The target is histidine-containing protein (transferase.6A).

Target sequence: MKCKVKLNTINDAGLFVAKCGEYKDVDIDYVYSRYTIDAKSIMGILSTSLDKECVVNFLSDDEKLCNQFKEDIRLWIVEE

Starting antibody Fv, with the heavy and light chains each numbered sequentially: VH: EVTLKESGPALVKPTQTLTLTCTFSGFSMTDLLVQVGWIRQPPGKALEWLANIWYNDEIGYNPSLKNRLTISKDTSKNQVVLTMTNMDPVDTATYYCARLLYGYFAVWGQGTMVTVSS VL: DIQMTQSPSSLSASVGDRVTITCLASEDIRYYLAWYQQKPGKAPKLLIYAADFLQSGVPSRFSGSGSGTDYTLTISSLQPEDFATYYCQQMYGYSYTFGGGTKVEIK

Structure prediction before any mutation:
């Protein structure tokens, strides 16, 4: 499952990484430009330029988990 | 378990300097994105944010009190210290320290009463 | 500096009532808002963060909503332990401003 997100502040990044960390059995990628970063790594996320649109890839086919994840990150989802 | 405790209570005379120490456990000031802040509440009145300090020594002060406040930390002792100069009777309040989680005051100390009177 | 206007300043309600408390920010704070509960002689307790996320251990009868400048805390069915003072707090600007509080009293 993929969606676009935008993290505006360091506090947003911290909360986002914490939410991603709740999914211990699911890999989550944070795609910044040409780089793929572990969305559970605060140091990885902070090494990017915040306040830019990025793609988050939630690597699960479980529809229930995907819906729950979208709800957990809803504040940062860029509307399409 | 995260806990915080303020020093005191304190009786301070007008014009004197208040120094409060927050001693905490269950986390370290070296933990990424950790912040500790101070909030006060005059009797029967609303909460007022005073200052916070980040794990990386970045500091925020309430702009209306900035010239009277100093916040610092001693990571090895798990302590954060607030100093407030030129105390006045209007500064009489309960003072809290709290750990911030992503900018929100998630865990609070029990508070300490500070009375400013002649 | 961002001002938070909280209304009402007090209200009386009965157990089982639906209670709504409003905070108005002087400028757009997006979703950078929290709600706290404080009982007499106790430290405040975080209820809601980021406008509508429920803090762990907080009963589901508490909910937050709003965007921009207008935010609301709702208690869907008031319980005896909910009689307290409630504060909103913004963290969008360079300072963390609290609302003036809403005292919820037994009718």
């Amino acid at each position: 499952m993929k969606c676009k997100v935008k993290l505006n502040t360091i506090n947003d990044a911290g909360l986002f990484v914490a939410k991603c960390g709740e999914y211990k059995d699911v890999d989550i990628d944070y795609v910044y430009s040409r780089y793929t970063i572990d969305a559970k790594s605060i140091m990885g996320i902070l090494s990017t330029s915040l306040d830019k649109e990025c793609v988050v890839n939630f690597l699960s086919d479980d529809e229930k988990l995907c819906n729950q994840f979208k709800e957990d990150i809803r504040l940062w989802i860029v509307e399409e | 378990e995260v806990t915080l405790k303020e020093s005191g209570p304190a009786l301070v005379k007008p014009t004197q300097t208040l120094t409060l120490t927050c001693t905490f456990s269950g986390f370290s000031m070296t933990d990424l994105l950790v912040q500790v802040g101070w909030i006060r509440q005059p009797p029967g009145k609303a909460l007022e944010w005073l200052a916070n300090i980040w794990y990386n020594d970045e500091i925020g002060y309430n702009p209306s009190l900035k010239n009277r406040l100093t916040i610092s930390k001693d990571t090895s002792k798990n302590q954060v210290v607030l100093t407030m100069t030129n105390m006045d009777p209007v500064d009489t309040a309960t003072y809290y320290c709290a750990r911030l989680l992503y900018g929100y005051f998630a865990v609070w100390g029990q508070g300490t009463m500070v009375t400013v009177s002649s | 500096d961002i001002q938070m206007t909280q209304s009402p300043s007090s209200l009386s309600a009965s157990v089982g009532d639906r209670v709504t408390i409003t905070c108005l920010a002087s400028e757009d704070i997006r979703y950078y808002l929290a709600w706290y509960q404080q009982k007499p002689g106790k430290a405040p307790k975080l209820l809601i963060y980021a406008a509508d996320f429920l803090q762990s251990g907080v009963p589901s009868r508490f909910s937050g909503s709003g965007s921009g400048t207008d935010y609301t805390l709702t208690i869907s069915s008031l319980q005896p332990e909910d009689f307290a003072t409630y504060y909103c707090q913004q963290m969008y600007g360079y300072s963390y401003t609290f609302g003036g509080g809403t005292k919820v009293e037994i009718k």

All structures and binding effects described here are computed predictions, not experimental measurements.

## Mutant 1

Heavy Y102L with light R30S/D52I is expected to weaken binding greatly. In the starting design, heavy Y102 in CDR-H3 lies against target helix residues G14, L15 and A18. Light D52 in CDR-L2 forms a salt bridge with target R74, and light R30 in CDR-L1 grazes target N8. The mutant gives up both an aromatic ring and a charge pair, but it cannot be placed reliably on the target, so the cause is uncertain.

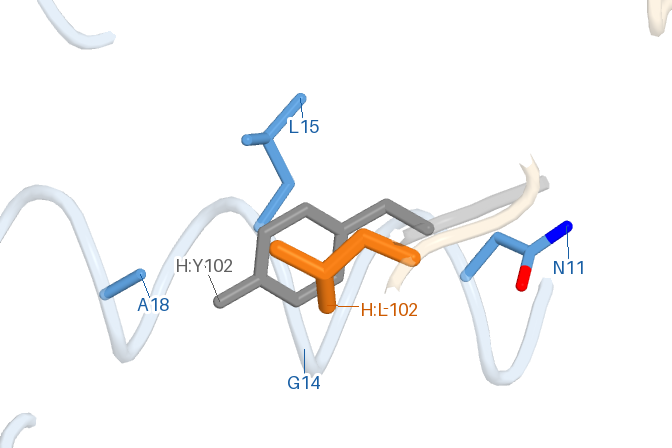
Heavy Y102L beside target G14, L15 and A18, with the old side chain gray, the new one orange and the target residues blue. Dashes in these pictures mark polar contacts in a single prediction; the discussion ignores those that don't recur across predictions.

## Mutant 2

For light R30S/Y49W/D52E, the predicted consequence is a large loss in binding. Light Y49, a framework residue, hydrogen-bonds to target K19. Tryptophan lacks its hydroxyl and adds bulk, while glutamate lengthens the acid facing target R74. Either could upset these polar contacts, though no dependable model of the complex shows how.

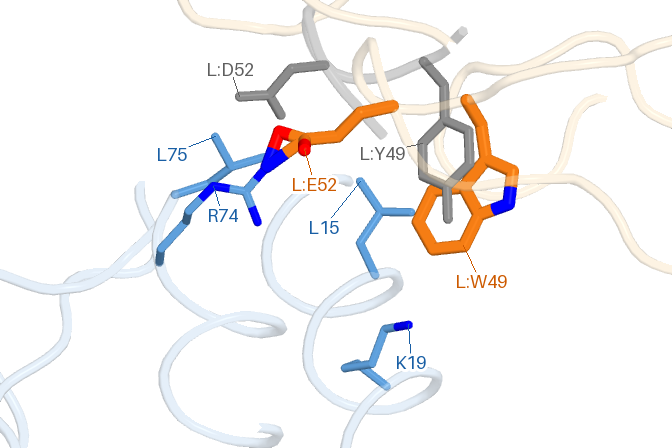
Light Y49W/D52E near target L15, K19, R74 and L75.

## Mutant 3

Light Y32I/F53L/Y96F severely compromises predicted affinity. Light Y32 hydrogen-bonds to target D12, light F53 rests against target K19, D72 and R74, and light Y96 brushes target N11. None of the new side chains can form a hydrogen bond, which may suit this polar surface poorly. Their positions at the interface remain unresolved.

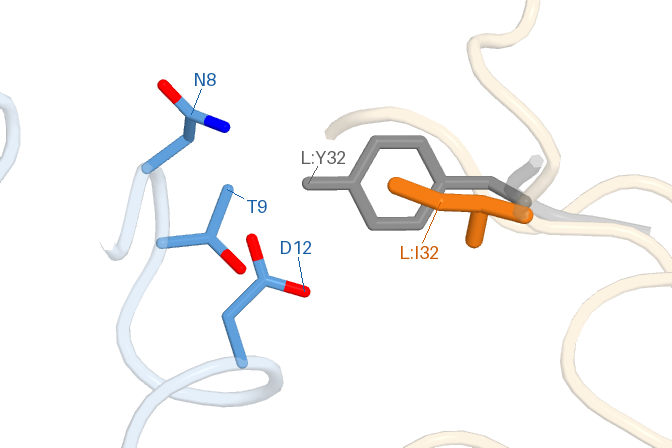
Light Y32I, overlaid on the earlier pose, with target N8, T9 and D12.

## Mutant 4

Relative to the running best, light Y49F/D52Q leaves modelled binding about the same. Light F49 loses the hydrogen bond to target K19 but meets the hydrophobic target L15. Light Q52 trades the salt bridge to target R74 for a hydrogen bond and also contacts target L75. The new contacts seem to offset the losses, and the starting design is kept.

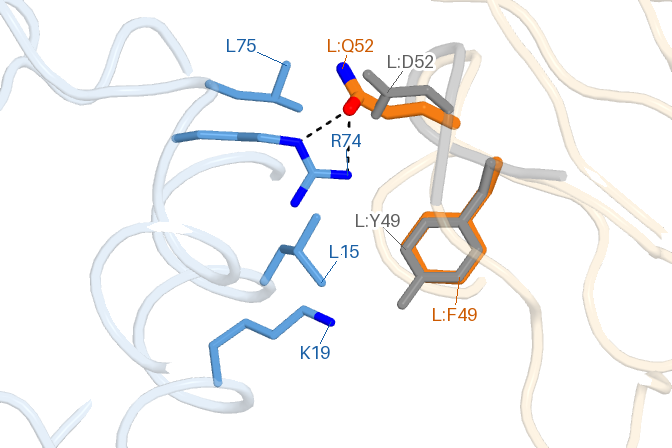
Light Y49F/D52Q with target L15, K19, R74 and L75.

## Mutant 5

Should heavy L33I/Q35M be made, recognition of the target is predicted to deteriorate. In CDR-H1, heavy L33 sits against target I10 and I42, and heavy Q35 just reaches target N11. Isoleucine branches closer to the backbone than leucine, and methionine lacks glutamine's amide. Without a reliable bound structure, the effects of shape and polarity cannot be separated.

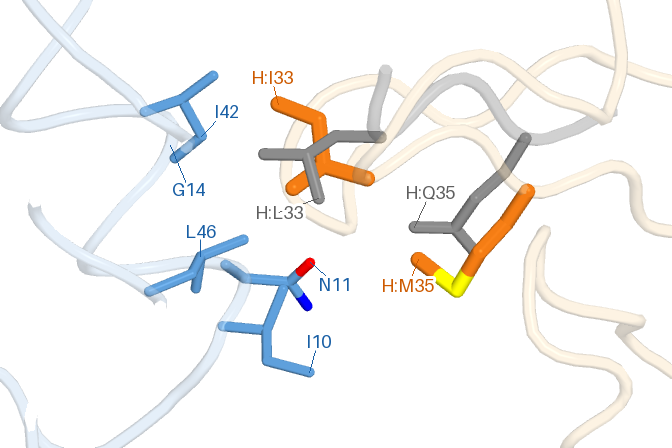
Heavy L33I/Q35M near target I10, N11 and I42.

## Mutant 6

With light Y31W/F53V in place, the antibody is expected to bind far worse. Light Y31 leans on target L75, where tryptophan may be too large, and valine offers less surface than light F53 to target K19, D72 and R74. Both explanations are tentative because the mutant has no well-defined binding mode.

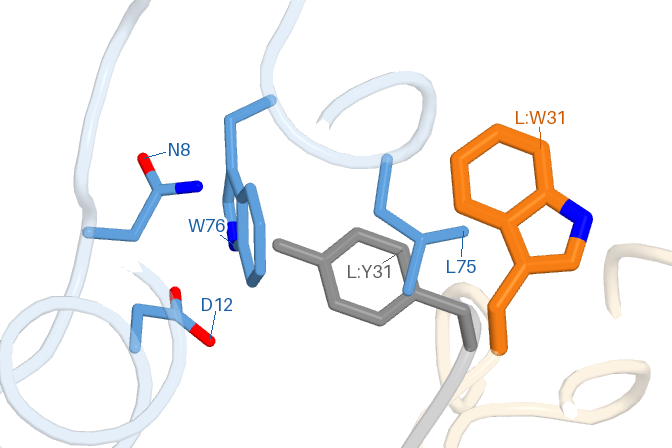
Light Y31W, overlaid on the earlier pose, with target D12, L75 and W76.

## Mutant 7

Light F53R/M91T is expected to weaken binding sharply. Arginine would bring positive charge beside target K19 and R74, making repulsion plausible. However, light M91 in CDR-L3, which skims target N11, changes too, and no trustworthy complex is available to distinguish their effects.

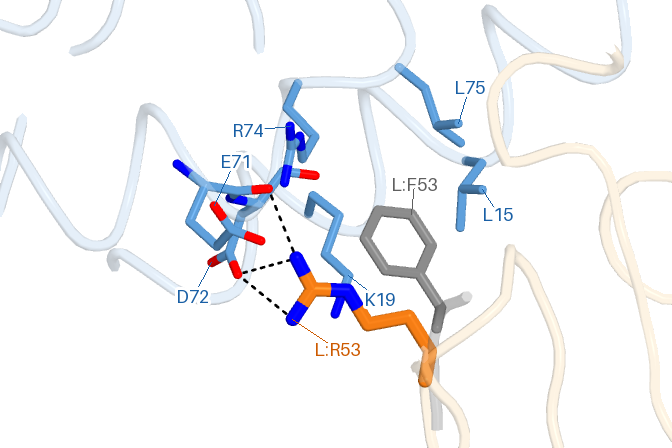
Light F53R among target K19, E71, D72 and R74.

## Mutant 8

Heavy Y102N brings a large computed loss in binding. This lone replacement isolates the tyrosine that covers target G14, L15 and A18. Glycine and alanine leave room on a helix for a broad ring, and the small, polar asparagine probably cannot fill it. The mutant has no convincing placement on the target.

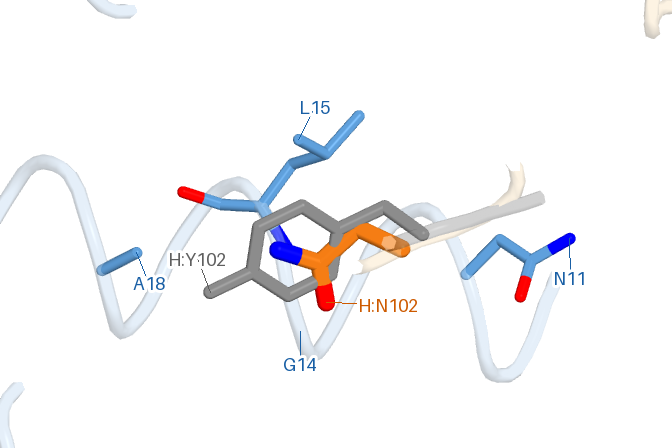
Heavy Y102N facing target G14, L15 and A18.

## Mutant 9

Light R30N/F53E strongly compromises predicted affinity. An acid near target K19 and R74 looks attractive, but this mutant also removes the packing of light F53 and shortens light R30 near target N8. Its bound structure is uncertain, so the contacts do not settle the cause.

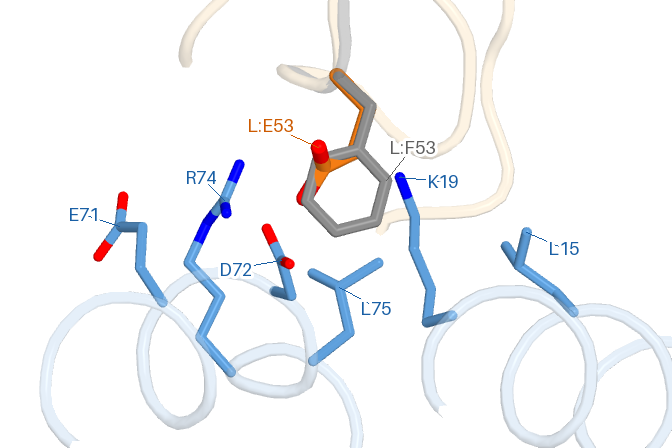
Light F53E, overlaid on the earlier pose, with target K19, D72 and R74.

## Mutant 10

Relative to the running best, light R30L/Y32K leaves predicted binding essentially unaffected. Light K32 forms a salt bridge with target D12 in place of tyrosine's hydrogen bond and packing, apparently an even exchange. Light L30 grazes target L75, much as the arginine grazes target N8. Neither replacement is kept.

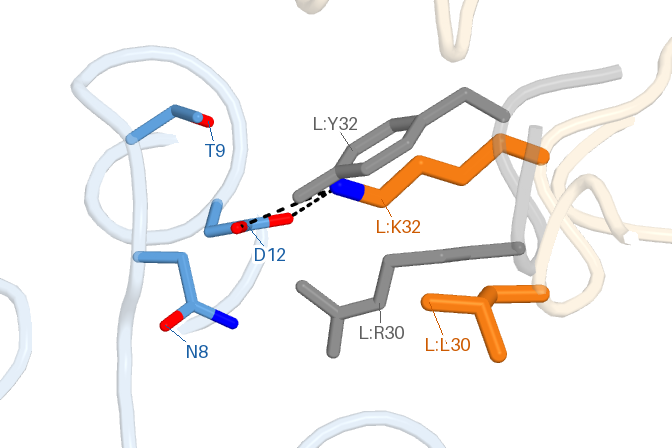
Light R30L/Y32K near target N8, T9 and D12.

## Mutant 11

Should light Y32H be made, recognition is predicted to improve greatly. Histidine preserves the hydrogen bond to target D12 and now rests against target L75. Elsewhere, the backbone of heavy G103 hydrogen-bonds to target N11, light R30 hydrogen-bonds to the backbone of target I77, and light A50 meets target L75. The smaller ring probably lets the surrounding loops settle closer. This mutant becomes the running best.

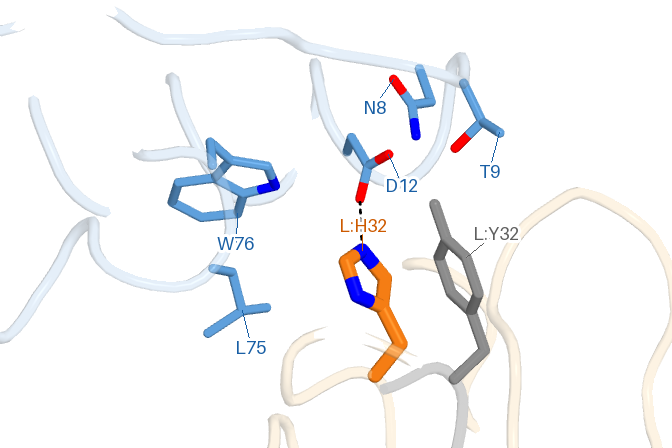
Light Y32H with target D12, L75 and W76.

## Mutant 12

With heavy W54L and light D52I in place, the antibody is expected to bind worse. In the running best, heavy W54 in CDR-H2 covers target I10 and N11, whereas leucine scarcely reaches target I10. Light I52 still touches target R74 but cannot pair with its charge, and light Y94 loses contact with target T9. Any of these losses could contribute.

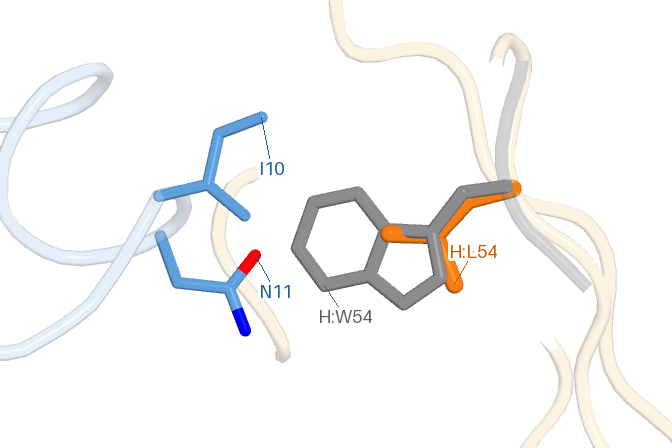
Heavy W54L beside target I10 and N11.

## Mutant 13

Heavy W54L with light F53D is expected to improve binding. Heavy L54 again makes little contact, but light D53 replaces phenylalanine's packing against target K19 and D72 with a salt bridge to target K19. Since mutant 12 shares heavy W54L, their difference lies in the light chain, plausibly in this charge pair and the retained light D52. The glutamate of mutant 9 is longer and comes with light N30 and Y32, which may explain its different outcome. Both replacements are carried forward.

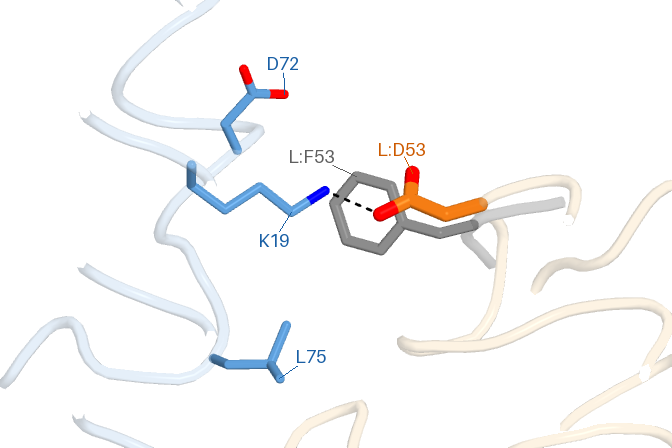
Light F53D near target K19, D72 and L75.

## Mutant 14

For heavy E58I with light H32N, the predicted consequence is a large loss in binding. Heavy E58 makes only glancing contact with target I10, while light H32 engages target D12 and L75. Asparagine may be unable to serve both partners, but the complex is poorly defined and the heavy replacement could also matter.

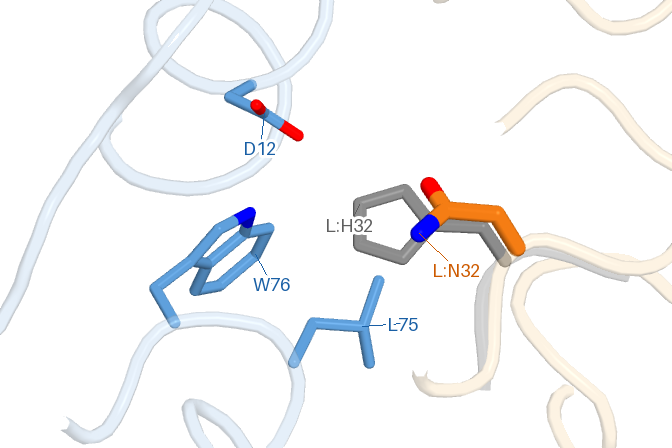
Light H32N, overlaid on the earlier pose, with target D12, L75 and W76.

## Mutant 15

Heavy D31E/G60Y with light D52G boosts predicted affinity. Neither heavy position contacts the target consistently, before or after. Light D52 pairs with target R74 but also lies near the like charge of target E71. Glycine removes that acid and hardly touches target R74, which gains a salt bridge to light D53 and a hydrogen bond to the backbone of light A50. Relieving repulsion while keeping the arginine paired may explain the gain, although the heavy replacements could contribute. All three are kept.

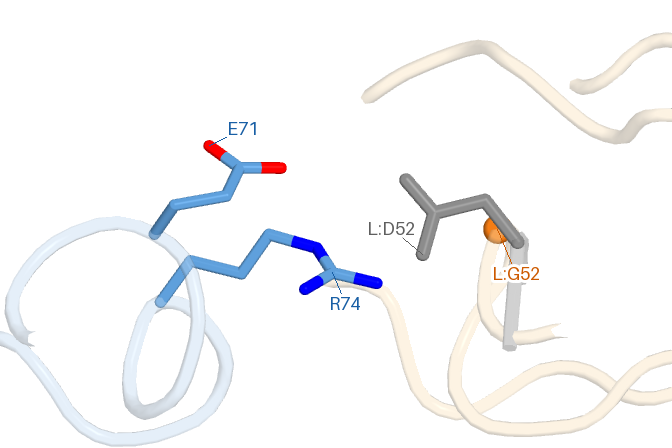
Light D52G with target E71 and R74.

## What the target wants

The best design overall is mutant 15, which carries heavy D31E/W54L/G60Y and light Y32H/D52G/F53D and is predicted to bind far better than the start.

Final sequence: VH: EVTLKESGPALVKPTQTLTLTCTFSGFSMTELLVQVGWIRQPPGKALEWLANILYNDEIYYNPSLKNRLTISKDTSKNQVVLTMTNMDPVDTATYYCARLLYGYFAVWGQGTMVTVSS VL: DIQMTQSPSSLSASVGDRVTITCLASEDIRYHLAWYQQKPGKAPKLLIYAAGDLQSGVPSRFSGSGSGTDYTLTISSLQPEDFATYYCQQMYGYSYTFGGGTKVEIK

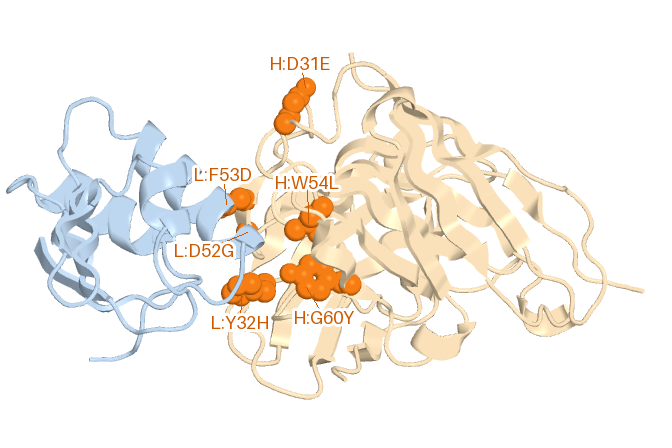
The whole final complex, with the target pale blue, the binder pale orange and the side chains that differ from the start as orange spheres.

The predictions favor tyrosine at heavy 102, over target G14, L15 and A18, and histidine at light 32, between target D12 and L75. Single replacements support both choices. They also favor aspartate at light 53, paired with target K19 and R74, and glycine beside it at light 52, although that evidence comes from combined replacements.

Around these positions, the modelled interface uses hydrophobic heavy L32 and L33 at the target's I42 and M43 patch, and light Y31 and A50 against target L75. Heavy Q35, the heavy G103 backbone and light Y96 hydrogen-bond to target N11, and light R30 holds the backbone of target I77.

The predictions argue against a small polar residue at heavy 102. With less certainty, they discourage extra bulk at light 31 or 49, isoleucine or asparagine at light 32, isoleucine or glutamate at light 52, and aliphatic or positive side chains at light 53. Even glutamate there belongs to a poorly ranked mutant, so a complementary charge should be judged together with its length and its neighbors.